# Shaping a nanobody against ADP-ribosylation factor

The starting design is a 125-residue nanobody with no settled position on its target, the small GTPase ADP-ribosylation factor. All structures and binding changes here are computed rather than measured, and reflect how a prediction rates each variant's interface.

Target sequence: MGLTISSLFNRLFGKRQVRILMVGLDAAGKTTILYKLKLGEIVTTIPTIGFNVETVEYKNISFTVWDVGGQDKIRPLWRHYFQNTQGLIFVVDSNDKERIEESREELHKMLNEDELRDATLLVFANKQDLPNAMTAAELTDKLGLHNLRSRQWYIQATCATQGHGLYEGLDWLSNQLSKT

Starting nanobody: QVQLQESGGGLVQAGGSLRLSCAASGRNFSENAFGWFRQAPGKEREFVATIYSSGGSTYYTDSVKGRFTISRDNAKNTVYLQMNSLKPDDTAVYYCAAGAIYRGPSDEESTYDYWGQGTQVTVSS

Folding the sequences together gives this model.
Amino acid sequence: MGLTISSLFNRLFGKRQVRILMVGLDAAGKTTILYKLKLGEIVTTIPTIGFNVETVEYKNISFTVWDVGGQDKIRPLWRHYFQNTQGLIFVVDSNDKERIEESREELHKMLNEDELRDATLLVFANKQDLPNAMTAAELTDKLGLHNLRSRQWYIQATCATQGHGLYEGLDWLSNQLSKT
Amino acid sequence: QVQLQESGGGLVQAGGSLRLSCAASGRNFSENAFGWFRQAPGKEREFVATIYSSGGSTYYTDSVKGRFTISRDNAKNTVYLQMNSLKPDDTAVYYCAAGAIYRGPSDEESTYDYWGQGTQVTVSS
């Protein structure tokens, strides 16, 4: 029995609603991570064809999850979910060298959204168990994280299927969010 | 644990050049990002430049871009700040700082865990 991720969010209890978005390209492991959080029932909503949203609510905290990189006409619908967002989790497949530039582009598009300007950024460098995965250090460079100013960010190596790294990343995120 | 010692400060005429060195001791020099900060008399300490370990990515505050160059020599465990075209406004105590490469932003003091004692740079008109 490892440490309980839900207990990290005790830091955030109170009347303030905390919204966290978790996004990334398809197949990055977002749904696996969401299940591993063990925060409650995952509810799937399909606002329109090609836009699937998974949500988990745990007390005053909500996680909302979708794939980036979809059709351009779907992107305006994302803005509804940007409102009052305090945390942004970006999940990347550390072994997918072919799509890392696409991940960088999608990440920075989101960070440039006015509604997300104050959101704290956590990057999960997922699938680190794979033998040829890019390291978190390489991904810091390839995702352009070192260029971010006025934004708190952290990159955490994870293996979602084994649950490795999730507690450490969320420990940092919840601590940052407790300071706001 | 990282210990940092700056050197290379001194008095220089405006328009001149100076190279600061930061000798690092301790574990895993290659796994740290390094930054330079400076504090002019009566002012708060401000960010100057940073260099990351992998890929050598660098970032500079706007007032020094094109004049200052940060670099690192992993074989010598040393970080450098080459300062060209110096101005009187560059007069300050310069501090070397080290921190983990997995968090940001690089221009905030709180990102850096280890600090040197500083070296004085004075630019005369």

Numbering runs sequentially along each chain and follows no antibody scheme. Every swap is made on the binder, in the current lead, which at first is the starting design.

## The CDR2 and CDR3 loops

S54->K in CDR2, together with G104->W in CDR3, is predicted to be unfavorable for binding. One swap adds a positive charge, and the other puts a bulky ring where the backbone was most flexible. Neither design docks convincingly, so the loss cannot be traced to a contact or to either swap.

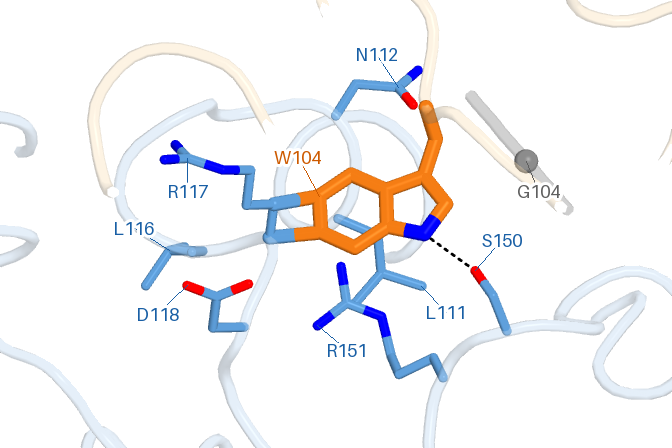
G104->W near target R117, D118, S150 and R151, with the old binder laid onto the new pose, the old side chain gray, the new one orange and target residues blue. These views use one predicted model apiece and draw its polar contacts as dashes; the text counts only contacts that most of the models share.

Y102->G with E108->D, both in CDR3, seems to diminish predicted affinity. The pair removes an aromatic ring and shortens an acidic side chain. The binder's placement remains uncertain, and the starting design stays the current lead.

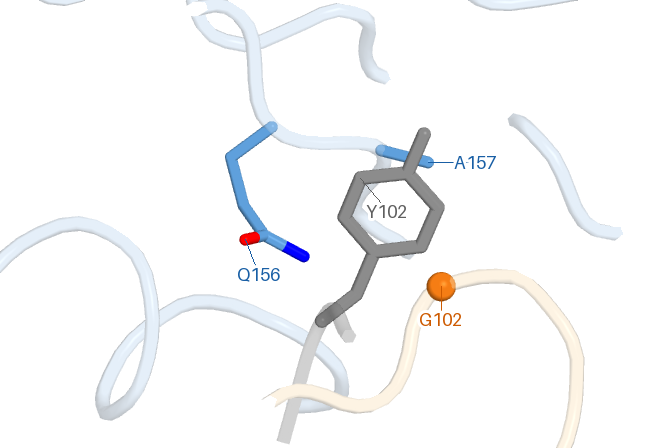
Y102->G near target Q156 and A157, with the old binder laid onto the new pose.

With Y102->M and R103->I on the binder, modelled binding is down against the current lead. An aromatic and a charged residue both become aliphatic, but this greasier stretch of CDR3 finds no definite site on the target.

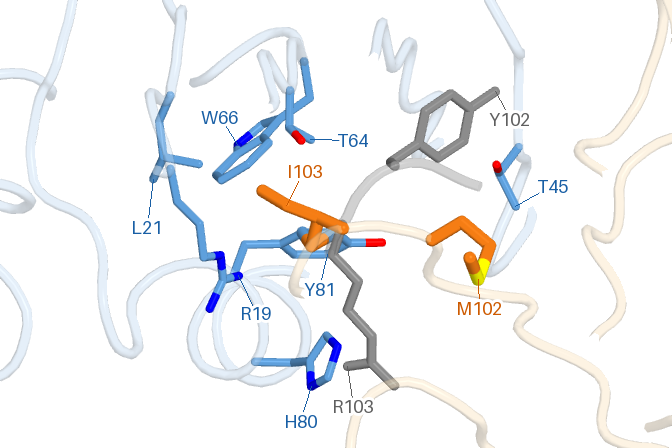
Y102->M and R103->I near target L21, W66, H80 and Y81, with the old binder laid onto the new pose.

There is reason to expect that S54->L makes binding to the target weaker. A small hydroxyl side chain in CDR2 becomes a branched hydrocarbon, and there is no reliable geometry before or after to show why that hurts.

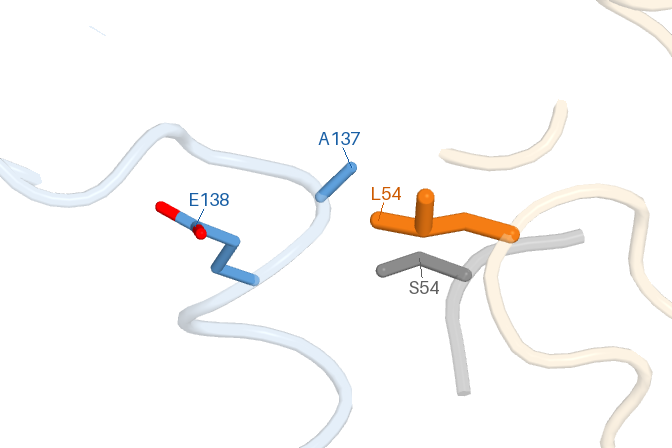
S54->L with target A137 and E138.

## Along CDR3

Y102->K is computed to be unfavorable for binding. With the tyrosine changed alone, we can infer that it suits this position better than a flexible cation does, although no target partner can be assigned to either.

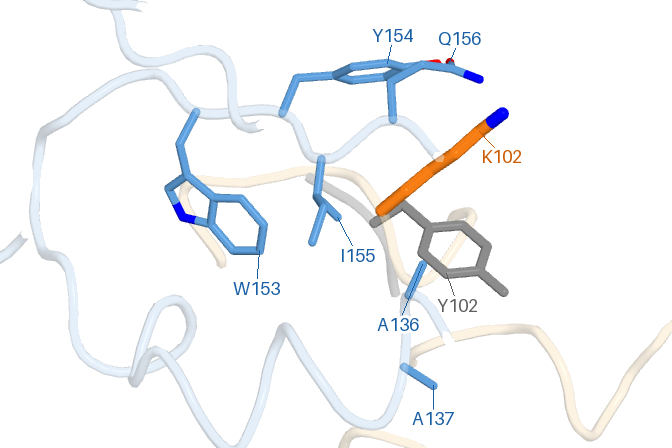
Y102->K with target A136, A137 and W153 through Q156.

Y102->Q seems to lower modelled affinity, and the complex is still ill-defined. Glutamine is uncharged, so lysine's charge cannot explain both results. Loss of the ring is the more plausible common cause.

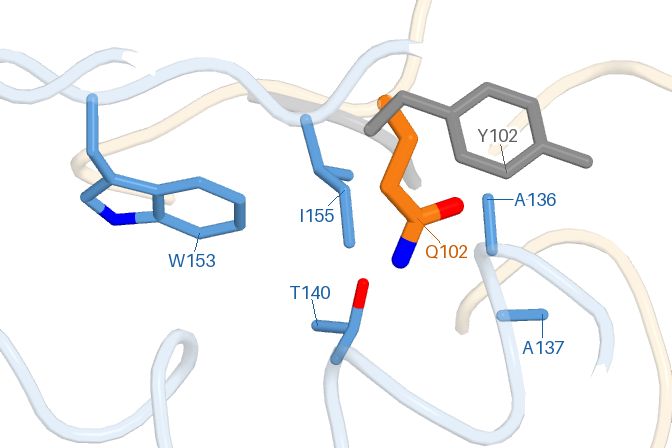
Y102->Q with target A136, A137, T140, W153 and I155.

R103->F takes predicted binding down relative to the current lead. Exchanging a long, charged side chain for a nonpolar ring does not settle the binder, and no dependable contacts account for the drop.

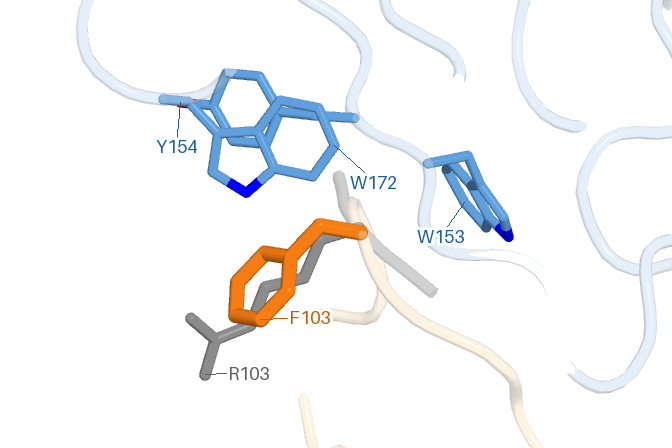
R103->F with target W153, Y154 and W172.

We can expect D107->E to make binding weaker. The charge is unchanged and the side chain is one methylene longer, so reach or flexibility may matter, but the docking is too uncertain to say.

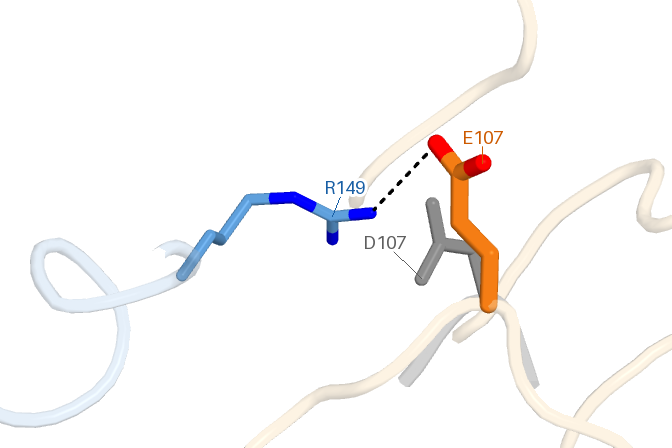
D107->E near target R149, with the old binder laid onto the new pose.

P105->L is predicted to be unfavorable for binding. Leucine keeps the position nonpolar but releases proline's restraint on the backbone, which may loosen the loop. There is still no trustworthy pose, and none of the swaps so far is carried forward.

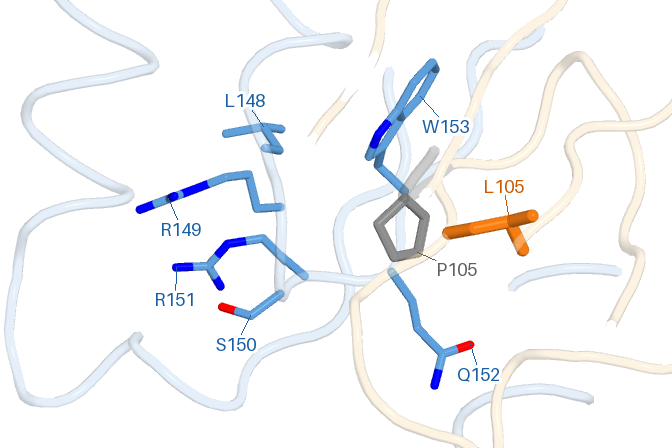
P105->L with target L148 through W153.

A100->S with S106->F seems to enhance predicted affinity greatly, and this variant becomes the current lead. The nanobody now takes up a well-defined position. Its F106 lies against target H146 and R149, while S100 makes no consistent contact with the target.

A phenyl ring offers a broad face to a histidine ring and an arginine side chain, which serine cannot do. That makes F106 an attractive explanation, but the swaps arrive together, and S100 could contribute through the shape of the loop.

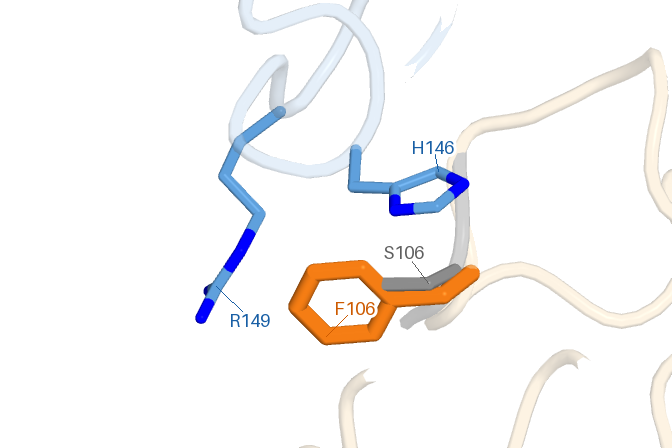
S106->F with target H146 and R149.

## CDR3 at the target's strand and adjoining loop

With P105->M on the binder, computed binding is far down against the current lead. The proline rests against target R151 and Q152, in the loop leading into a strand, and with methionine the defined pose is lost. Since leucine also fared worse here, hydrophobicity alone appears insufficient. Proline's compact ring and restricted backbone probably help CDR3 follow this surface.

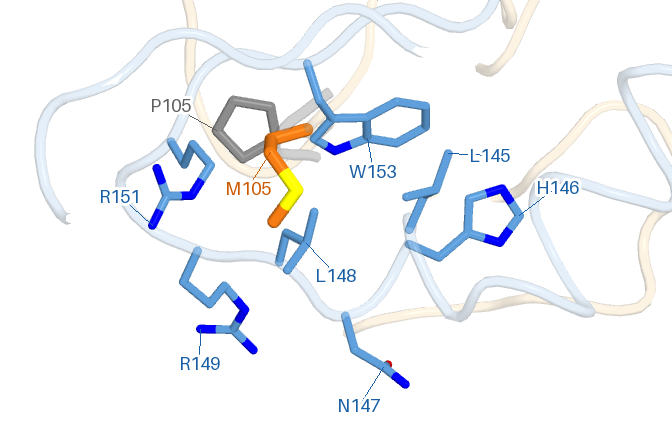
P105->M near target H146, R149, R151 and W153, with the variant laid onto the earlier design's pose.

There is reason to expect that Y102->A with P105->S makes binding much weaker. In the current lead, Y102 covers target A136, A137 and I155, and its backbone hydrogen-bonds to the backbone of I155. Those nonpolar side chains make a natural bed for a ring.

The variant no longer docks reliably. Alanine could in principle keep the backbone bond, but it would cover little of that bed, and serine gives up the proline ring beside target R151 and Q152. Either loss could be responsible.

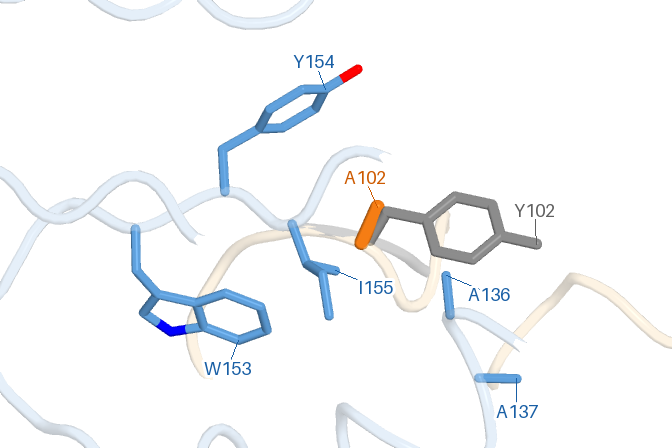
Y102->A with target A136, A137, W153, Y154 and I155.

R103->M with P105->H is predicted to be strongly unfavorable for binding. Before the swaps, binder R103 lies against target Y154, where an arginine can offer both its aliphatic stem and its charge to the ring, and P105 meets target R151 and Q152. Afterwards the placement is uncertain. Replacing the proline alone was already very costly, so the share due to M103 is unknown, and the current lead keeps both original residues.

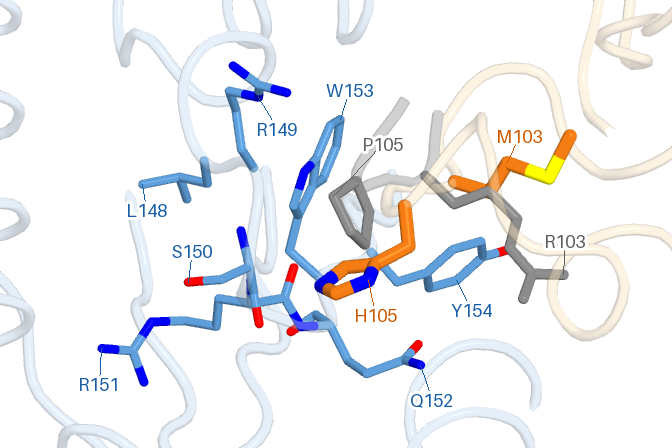
P105->H and R103->M with target L148 through Y154.

## The helical flank and the rim of the interface

Y52->W in CDR2, with E108->D, seems to enhance modelled affinity, and both swaps join the current lead. The tyrosine touched only target H146, whereas tryptophan keeps that contact and extends to T140 and D141 on the target's helical surface. Binder D108 hydrogen-bonds to target Q152, as the glutamate did.

The wider coverage by the indole is the visible change and a reasonable explanation, though no variant isolates it. E108->D appeared earlier in a losing pair, so its own effect remains open.

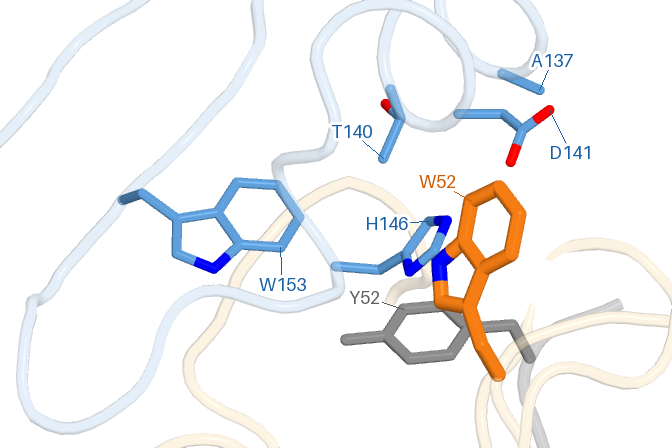
Y52->W with target A137, T140, D141, H146 and W153.

W52->F with Y102->G sends predicted binding far below that of the current lead. Binder W52 had spanned target T140, D141 and H146, while Y102 sat on A136, A137 and I155 with its backbone bonded to the strand. With one ring shrunk and the other removed, the binder has no clear position. Lost packing and a floppier CDR3 are both plausible causes, and the two swaps cannot be separated.

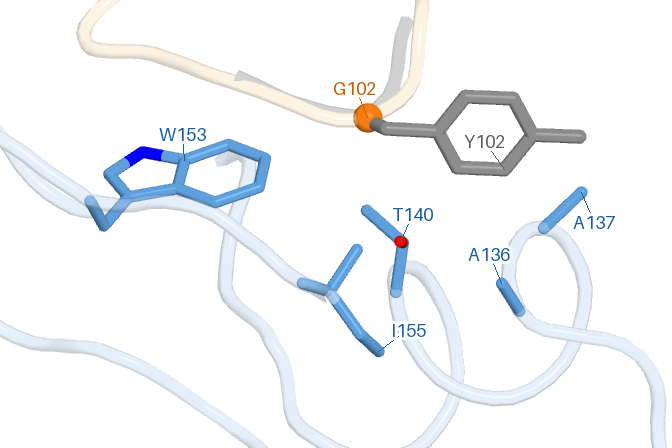
Y102->G with target A136, A137, T140, W153 and I155.

We can expect N32->Y, in CDR1, to make binding stronger, and it is carried forward. Neither the asparagine nor the tyrosine holds a steady contact with the target. The difference appears elsewhere, as binder D107 now lies against target R149. The tyrosine may act indirectly, perhaps by supporting the conformation of CDR3, but the contacts do not show how.

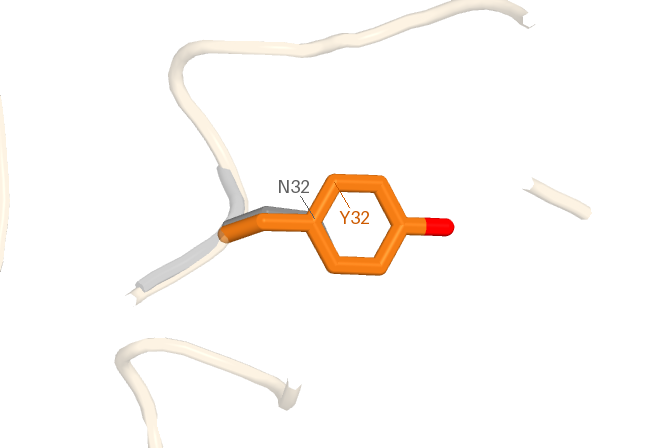
N32->Y, with no target residue close enough to be drawn.

D107->Y is computed to be strongly unfavorable for binding, so the current lead keeps its aspartate. Tyrosine still touches target R149, but binder W52 loses its contact with target D141, and binder Y59 loses its own with R149.

The swap removes a negative charge beside an arginine, and the added bulk may shift neighboring parts of the interface. Glutamate also fared worse here, albeit in the poorly docked starting design, which suggests that a short side chain matters as well as charge.

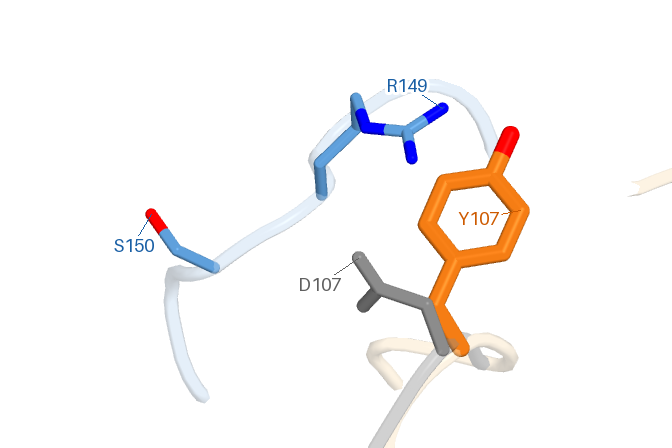
D107->Y with target R149 and S150.

Y59->F in CDR2, with I101->R in CDR3, seems to diminish predicted affinity sharply, and neither is kept. The contacts do not explain it. F59 meets target R149 as the tyrosine did, and R101, like the isoleucine, only grazes target A137, T140 and W153. The missing hydroxyl could matter, as could a new charge beside a largely nonpolar patch, but both ideas are conjecture.

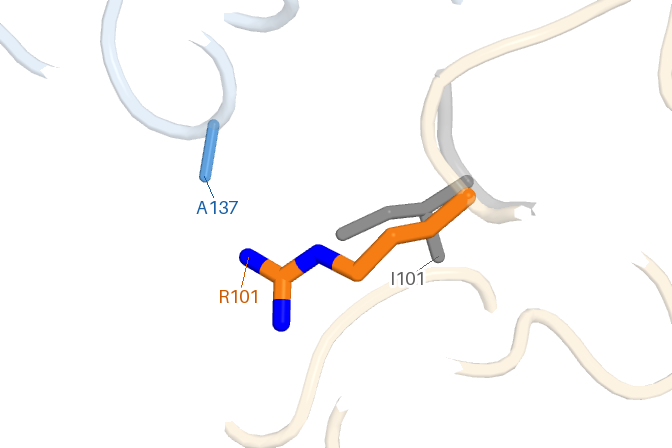
I101->R with target A137.

## The assembled interface

The best design overall carries N32->Y, Y52->W, A100->S, S106->F and E108->D. It has a confidently modelled interface and is predicted to bind far better than the starting nanobody.

Final nanobody: QVQLQESGGGLVQAGGSLRLSCAASGRNFSEYAFGWFRQAPGKEREFVATIWSSGGSTYYTDSVKGRFTISRDNAKNTVYLQMNSLKPDDTAVYYCAAGSIYRGPFDDESTYDYWGQGTQVTVSS

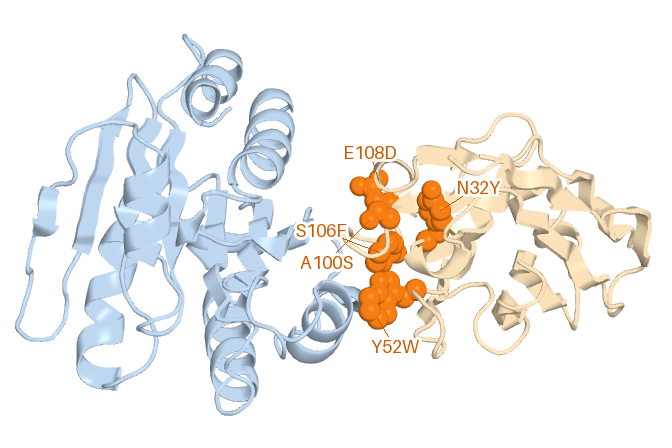
The whole final complex, with the target pale blue, the binder pale orange and the side chains that differ from the start as orange spheres.

The predictions favor a CDR3 that runs along the target's W153 to I155 strand, with backbone hydrogen bonds from binder Y102 to target I155 and from binder G104 to target W153. Around that pairing, they favor a tyrosine at 102 over target A136, A137 and I155, an arginine at 103 against Y154, and a proline at 105, which in the final complex fits against R149, R151 and Q152.

Beside the strand, the favored designs present large aromatic faces. Binder W52 covers target T140, D141 and H146, and binder F106 ends up against H146 and W153. The target's polar loop is met by polar side chains, with binder Y59 and the short, acidic D107 at R149, and D108 hydrogen-bonded to Q152. A tyrosine at binder position 32 improves predicted binding without steadily touching the target.

The predictions argue most clearly against replacing the binder's P105, removing the ring at 102 or enlarging D107. They also disfavor phenylalanine at 103 and leucine at 54, both tested only in the starting design, and Y59->F combined with I101->R. What they favor overall is a CDR3 that keeps its shape along the strand, with broad aromatic packing on the neighboring helical surface.